# Nanobody contacts on a deoxyribose-phosphate aldolase-like protein

Target, a deoxyribose-phosphate aldolase-like protein or one domain of it: MKLNKYIDHTLLKPEATATDIEKLCLEAKQYEFASVCVNPTYVSLAYELLQDTNVNVCVVVGFPLGANITETKIMEITNALHDGASEIDMVMNISQFKSNNYDLVADEMRACKKAAGEAVVKVYHITTRILLTLFYQHNRKLANTPNFINTPSYSLSTLP

Starting nanobody: QVQLVESGGGLVQAGGSLRLSCAASGRNLRNYPMAWFRQAPGKEREFVAAVNQVGVTDYADSVKGRFTISRDNAKNTVFLQMNSLKPEDTAVYYCAAMRGPLRDYRPEDAAYWGQGTQVTVSS

In silico complex, binder last:
Amino acid sequence: MKLNKYIDHTLLKPEATATDIEKLCLEAKQYEFASVCVNPTYVSLAYELLQDTNVNVCVVVGFPLGANITETKIMEITNALHDGASEIDMVMNISQFKSNNYDLVADEMRACKKAAGEAVVKVYHITTRILLTLFYQHNRKLANTPNFINTPSYSLSTLP
Amino acid sequence: QVQLVESGGGLVQAGGSLRLSCAASGRNLRNYPMAWFRQAPGKEREFVAAVNQVGVTDYADSVKGRFTISRDNAKNTVFLQMNSLKPEDTAVYYCAAMRGPLRDYRPEDAAYWGQGTQVTVSS
Repeated sequence: MKLNKYIDHTLLKPEATATDIEKLCLEAKQYEFASVCVNPTYVSLAYELLQDTNVNVCVVVGFPLGANITETKIMEITNALHDGASEIDMVMNISQFKSNNYDLVADEMRACKKAAGEAVVKVYHITTRILLTLFYQHNRKLANTPNFINTPSYSLSTLP
Repeated sequence: QVQLVESGGGLVQAGGSLRLSCAASGRNLRNYPMAWFRQAPGKEREFVAAVNQVGVTDYADSVKGRFTISRDNAKNTVFLQMNSLKPEDTAVYYCAAMRGPLRDYRPEDAAYWGQGTQVTVSS
């Protein structure tokens, strides 16, 4: 089993530049990773750099809070697919889920899945958030992993 | 050396149907938007239909509802189903792999072209 085919090479820091994305994509190409994962503003750049390769472009949607309204998440999905993404990492509406509004959350996820068409959709939910938070606090070696939502910067309304 | 080879063209009466195929070789083009263009004698090459890497399609207004583009990534092949053909559909049809990402489909944005297949629609 080649482990590099299961790696999503990720850069989601708000301060990441186009040069950082270029480095991310060169590394993914060199090591034949499964995908790169980027914020929406860098989907087209990543796609241009990786179009000739087998590396997929993954985008985050509703990241990091999951609190965007459904129509905004759908537009993020639709625009990212037009820009070259083929995988979607969306954050479910965590606040609505914790408010016991399960039908609203399910309806949103169904609508986003429909908008994604044939693209692979991966969903972050409350259990995944908890596990990643515990892993991050324990290991402190998540340089190629998104900053996770329990950092104080999220609670202060700015990303790290 | 990427090669695109069109097939399925020919002579058909108005109202008839044809199915064009475009087989790609030399590399897997699954990450490319694939498009059909056409060119009638003395005219510029014009966009007909496109399908992107995740199956989202787009059509020229003149062919909407009559033509259907599709792709089979396992066979590295793109198809154009043409129904209700009209004499003004007469042209050489070209398959293209588009350098992306693109919001419009200009011939100059194609990375690879096929050699074309003639479609002639008689009155």

The site joined two stretches of the target, each a helix running into a loop: S44 to N56 and T78 to S86, with A119 alongside. In the starting nanobody, CDR1 lay along target Q51 and D52, CDR2 covered target L81 and G84, and P101 of CDR3 rested against target S44, Y47, E48 and D83. Numbering is sequential along each chain and follows no antibody scheme.

All structures and binding effects described here were computed, and none was measured.

## The loops around target Q51 and D83

Y32W/D58E/D104N was predicted to strengthen binding and became the working design. Like the tyrosine before it, W32 lay against target Q51, but it added a hydrogen bond to that residue's backbone. Binder positions 58 and 104 had no steady contact before or after. Elsewhere, V56 reached target L81, R99 formed a salt bridge with target D52 and R103 bonded to the backbone of target N79, while N31 let go of target Q51. Tryptophan is a plausible source of the gain, but it was not tested alone.

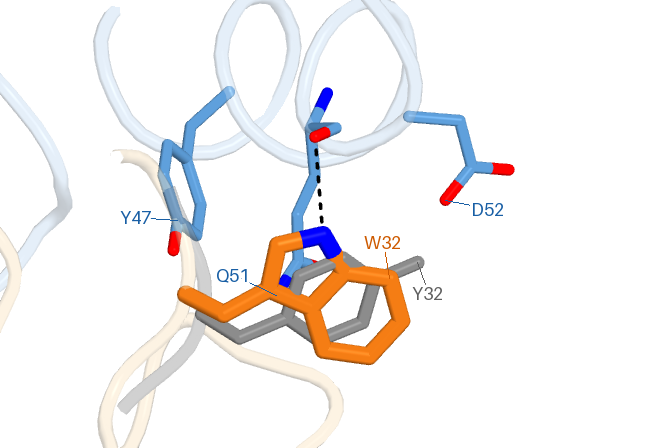
Y32W beside target Y47, Q51 and D52, with the old side chain gray, the new one orange and target residues blue. Dashes in these pictures mark polar contacts in a single prediction; the description keeps to bonds found in a majority of the models.

N31D/G100E/P101L ranked far worse than the working design and could not be placed reliably on the target. N31 had hydrogen-bonded to target Y47 and T53, the G100 backbone to target Q51, and P101 had bridged the two stretches of the site. New carboxylates may have been unwelcome near target E48, D52 and D83, though the leucine could also have contributed.

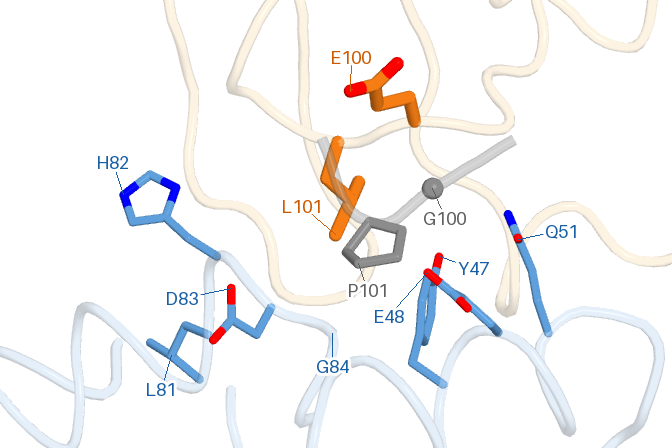
P101L and G100E laid onto the earlier pose, near target Y47, E48, Q51 and D83.

With P101L/R103Y, computed binding dropped sharply, and no dependable pose emerged. R103 had formed a salt bridge with target D83 and also contacted target N79 and H82. Tyrosine cannot supply that charge, and leucine lacks proline's backbone restraint, so either swap might have unsettled CDR3.

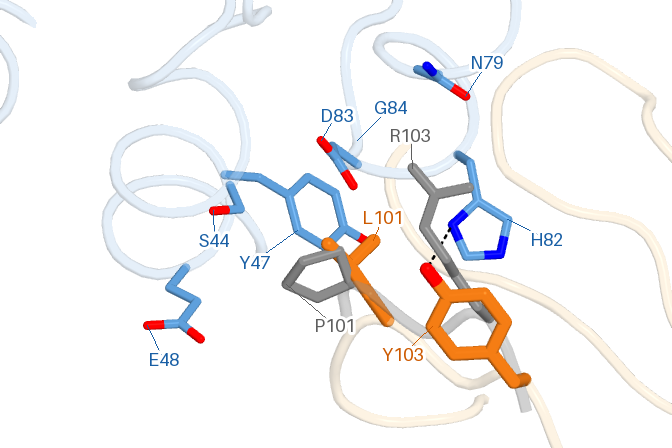
P101L and R103Y with target Y47, N79, H82 and D83.

## The flanks at target N54 and L81

N28S left computed binding about the same and was not kept. Neither side chain made a steady contact from this CDR1 position. Binder V56 lost its packing on target L81, apparently at little cost.

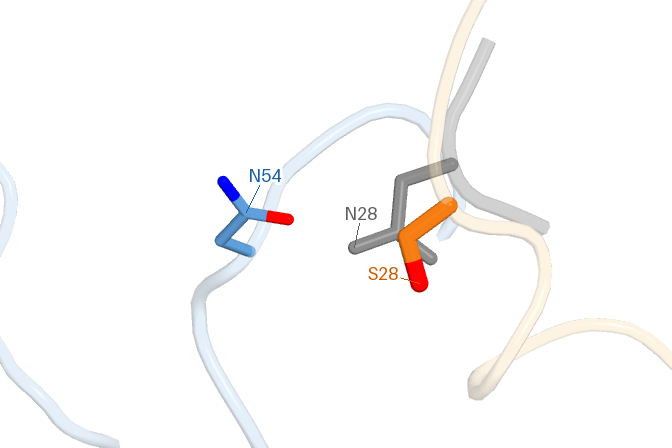
N28S near target N54.

V54W was predicted to weaken binding greatly. Valine had fitted against target L81, S86 and A119, whereas the tryptophan design had no credible pose. This was a single swap, and the likeliest reading is that the indole was too large for the space.

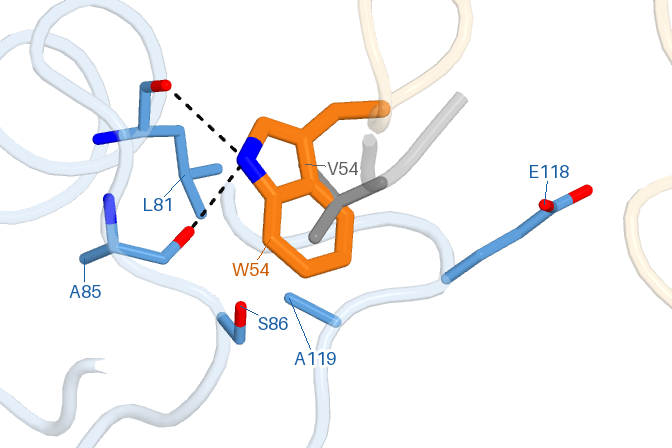
V54W among target L81, S86, E118 and A119.

## CDR1 and CDR3 along target Y47, Q51 and D52

G100S underperformed badly in silico. Glycine's backbone hydrogen bond to target Q51 disappeared, and serine only grazed target Y47 and Q51. Binder R99 lost its salt bridge to target D52, and binder N52 and V56 lost hold of target L81, although R103 gained a bond to target N79. The loop may need a conformation or a close approach that only glycine allows.

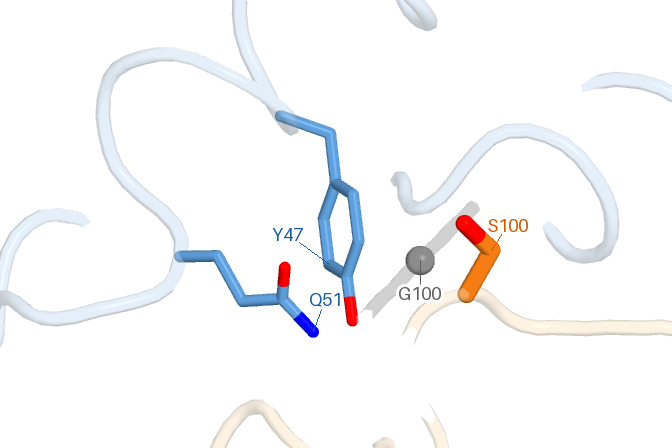
G100S beside target Y47 and Q51.

R27K/L102I ranked level with the working design and was not adopted. Lysine preserved the salt bridge to target D52, and isoleucine, like leucine, only brushed target H82. Binder V54 picked up target E118, while binder N52 and V56 parted from target L81. Both swaps conserved their chemistry, which probably explains the tolerance.

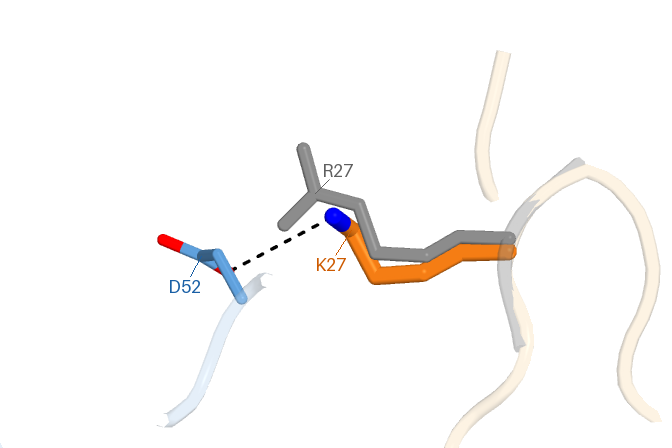
R27K beside target D52.

Computed binding went down with G100P. Proline packed against target Y47 and D83, but the backbone bond to target Q51 was gone, as were hydrogen bonds from binder W32, N52 and Q53. New contacts from R27 to target D52 and L102 to target H82 accompanied the change. The added packing may explain why proline cost less than serine, though neither matched glycine.

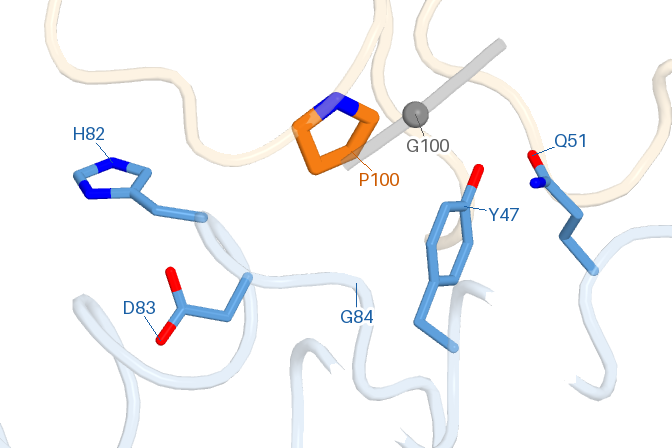
G100P with target Y47, Q51, H82 and D83.

P33M/P101S made no appreciable difference in silico, so the working design stood. M33 made a backbone hydrogen bond to target Y47. S101 gave up proline's packing on target S44, Y47 and E48, but stayed on target D83 and bonded to the backbone of target H82. Binder N31, W32 and L102 gained contacts as Q53 shed some. Proline at 101 was thus replaceable in this pairing, perhaps because gains offset losses.

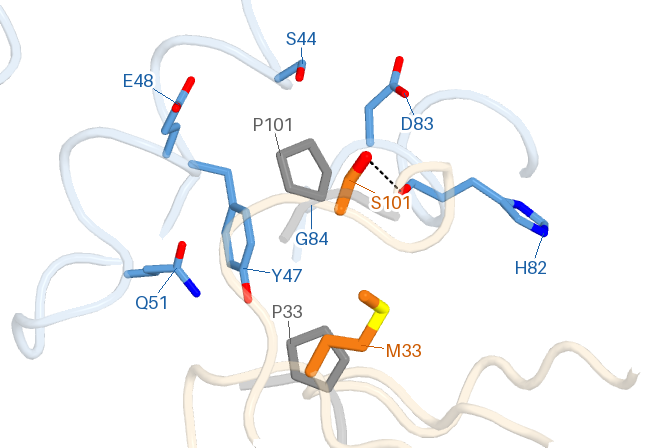
P101S and P33M near target S44, Y47, E48, H82 and D83.

R99S ranked worse. Arginine had paired with target D52, while the short, neutral serine scarcely reached target Q51. The M98 backbone bond to target Q51 also went, along with CDR2 contacts on target L81. The salt bridge may have helped hold the neighbouring backbone in place.

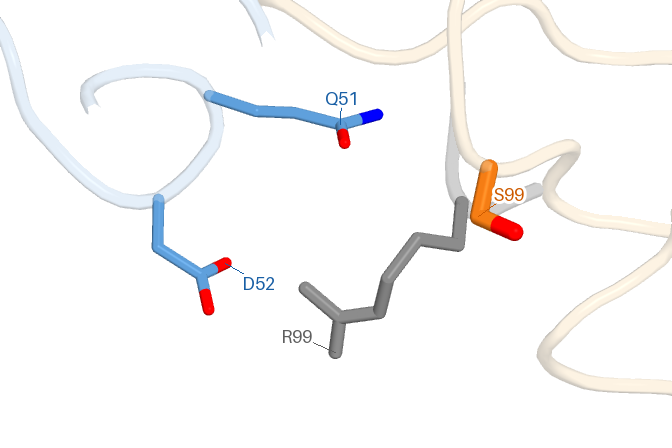
R99S beside target Q51 and D52.

W32G/Q53V/R99T brought a large fall in computed binding and left the pose uncertain. W32 had engaged target Q51, R99 had paired with target D52, and Q53 had hydrogen-bonded to the target backbone at L81, G84 and A85. The swaps removed a ring, a charge and an amide across all three CDRs, so the loss cannot be assigned to one.

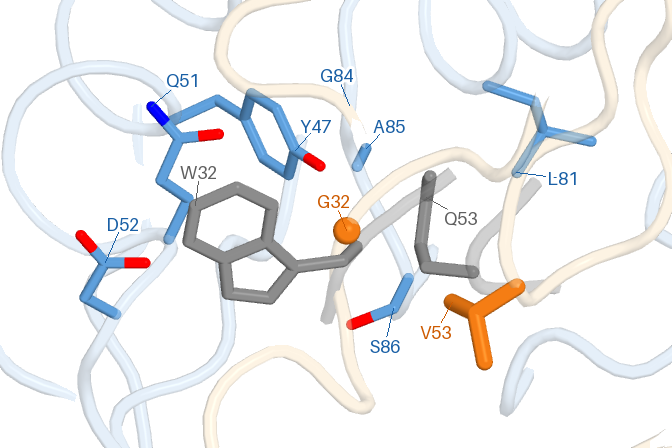
Q53V and W32G with target Q51, D52, L81, G84 and A85.

W32F/G100D/P101E ranked far worse, with no trustworthy placement. Phenylalanine lacks the indole NH available for bonding to the backbone of target Q51. The other swaps replaced the glycine at target Q51 and the proline between target E48 and D83 with acids, making charge repulsion a reasonable but untested explanation.

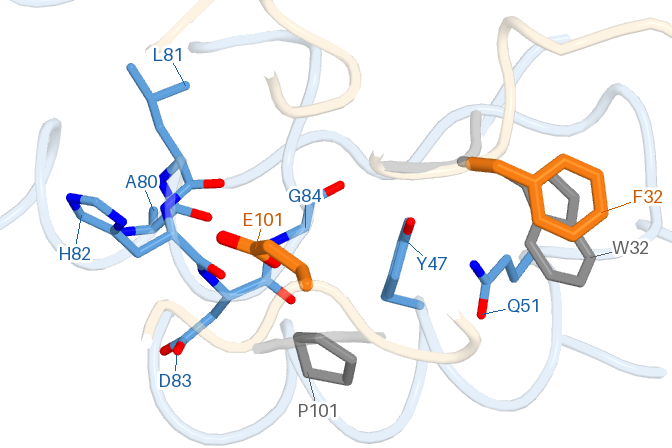
P101E and W32F laid onto the earlier pose, near target Y47, Q51, H82 and D83.

N31M/W32Q was predicted to weaken binding. M31 kept the backbone bond to target Y47 and packed against target Q51, but lost asparagine's bond to the backbone of target T53. Q32 made only glancing contact where tryptophan had both packed and bonded, and M98 lost its bond to target Q51. Flexible side chains seemed to serve this loop less well than the amide and ring together.

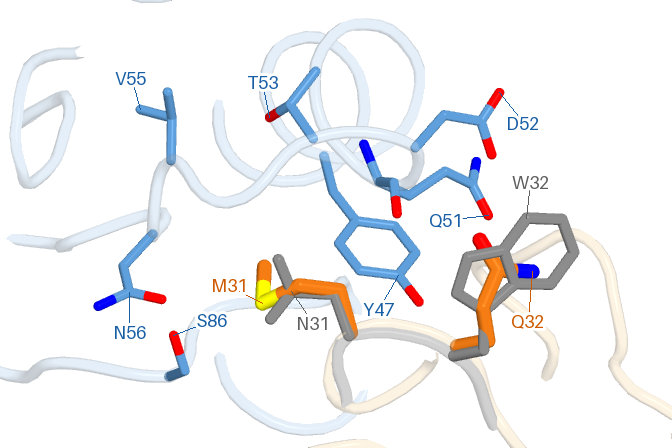
N31M and W32Q along target Y47, Q51, D52 and T53.

## CDR2 and its neighbours at target L81 and H82

V56I/M98Y/P101I underperformed the working design in silico. I56 only skimmed target L81, where valine had packed, and Y98 lost the backbone bond to target Q51. I101 kept target Y47 and D83 but exchanged target S44 and E48 for H82 and G84. Hydrogen bonds from binder W32, N52 and Q53 also disappeared, suggesting that the added bulk had shifted the loops.

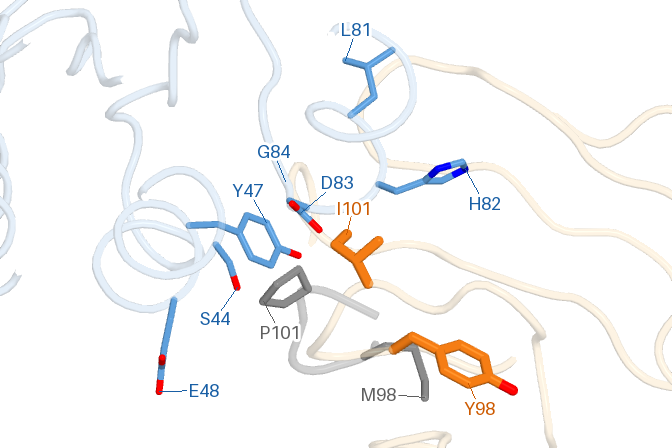
P101I and M98Y with target S44, Y47, E48, H82 and D83.

With V56M, computed binding went up, and the swap was carried forward. Valine had touched only target L81, whereas methionine lay against both L81 and H82, with no other contact changing. Its longer, unbranched side chain probably reached along the helix in a way that valine and isoleucine could not.

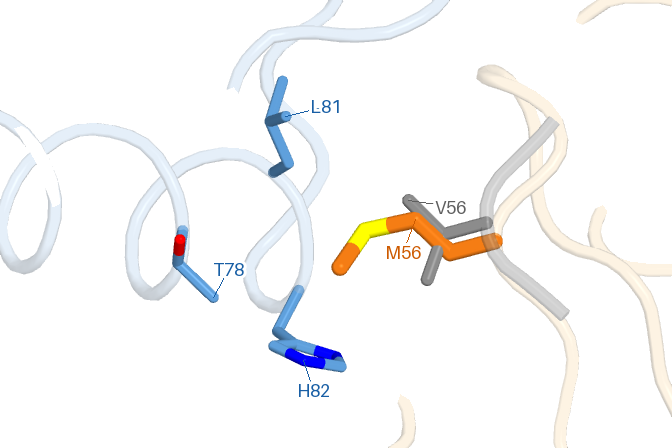
V56M beside target T78, L81 and H82.

P33V/V54T ranked better and joined the working design. Binder position 33 stayed at the fringe of target Y47. T54 kept valine's packing on target L81 but not on target S86 or A119. Binder Q53 gained a hydrogen bond to target S86 while losing one to target L81 and its packing on target G84. E58 bonded to target H82, and N31 replaced W32 in packing against target Q51. The new polar contacts may have helped, but the swapped residues' own contacts do not explain the gain, and neither swap was isolated.

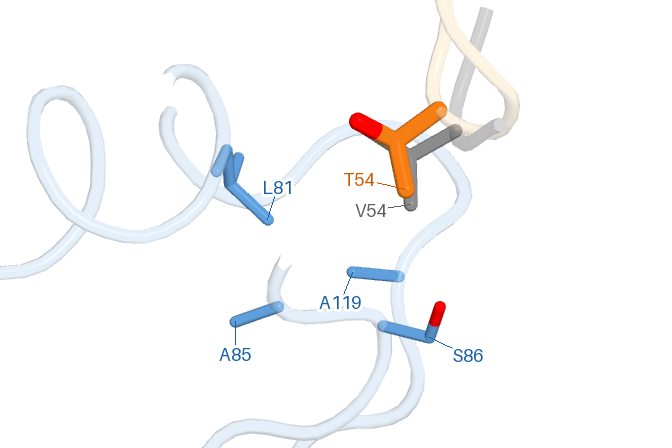
V54T among target L81, A85, S86 and A119.

N31Y/T54Y/P101K fell far behind this working design in silico and yielded no reliable pose. It enlarged the residues that had met target T53, L81 and Y47, respectively. Tyrosine at binder position 54 may have crowded the site as tryptophan seemed to, although the other swaps could have mattered as much.

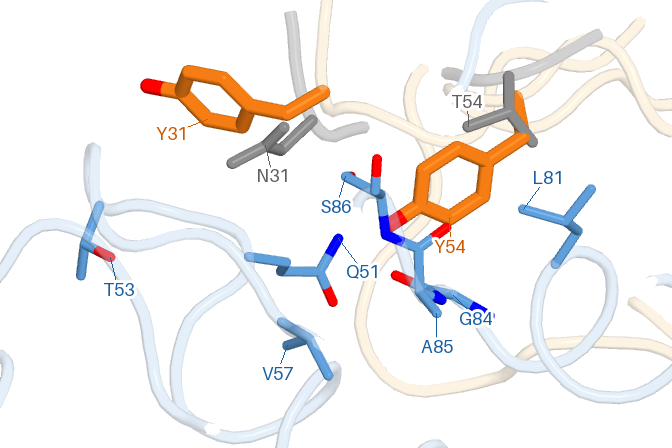
N31Y and T54Y laid onto the earlier pose, near target Q51, T53, L81 and S86.

E58G/M98F was predicted to weaken binding severely, and its placement was unresolved. Glycine removed the side chain that had bonded to target H82. M98 had met target Q51 through its backbone, so any harm from phenylalanine may have come indirectly, through the shape of CDR3.

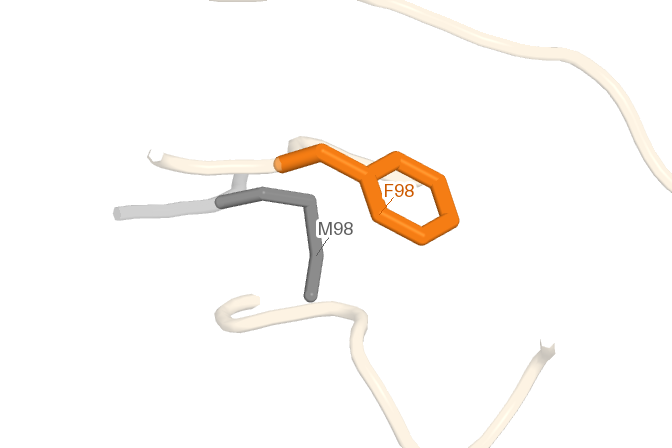
M98F, with no target residue close enough to be drawn.

## The whole interface

The best design carried Y32W/P33V/V54T/V56M/D58E/D104N. It ranked far better than the starting nanobody, and its interface was predicted with confidence.

Final nanobody: QVQLVESGGGLVQAGGSLRLSCAASGRNLRNWVMAWFRQAPGKEREFVAAVNQTGMTEYADSVKGRFTISRDNAKNTVFLQMNSLKPEDTAVYYCAAMRGPLRNYRPEDAAYWGQGTQVTVSS

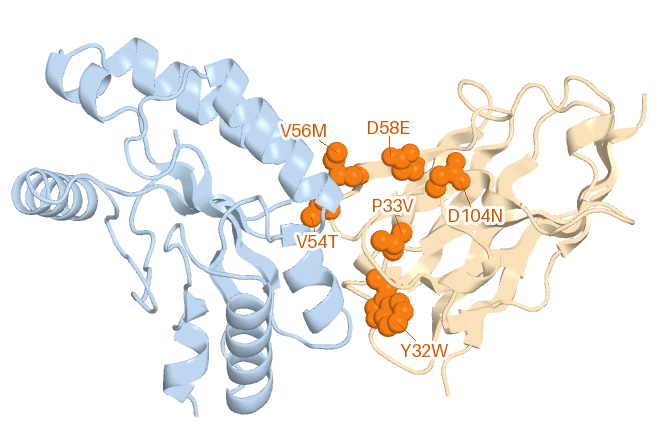
The final complex, with the target pale blue, the binder pale orange and side chains that differ from the start as orange spheres.

Around target Y47 to T53, the predictions favor a binder rich in hydrogen bonds involving the backbone: asparagine at 31, tryptophan at 32, methionine at 98 and, most clearly, glycine at 100. Basic side chains suit the approach to target D52. Arginine and lysine served equally at binder position 27, and arginine outranked serine at 99, although its salt bridge was not among the final contacts.

At target L81 and H82, they favor a long, flexible hydrophobic residue at binder position 56, a compact one such as threonine or valine at 54, and hydrogen-bonding partners at 53 and 58. Binder position 101 is best kept small, with proline retained and serine tolerated alongside P33M.

The firmest things to avoid, from single swaps, are replacing G100, putting a large aromatic at 54 and trading R99 for a short neutral residue. Aromatics at 98, larger or charged residues at 101 and acids at the CDR3 tip also look unfavorable, though they were seen only in combination with other swaps.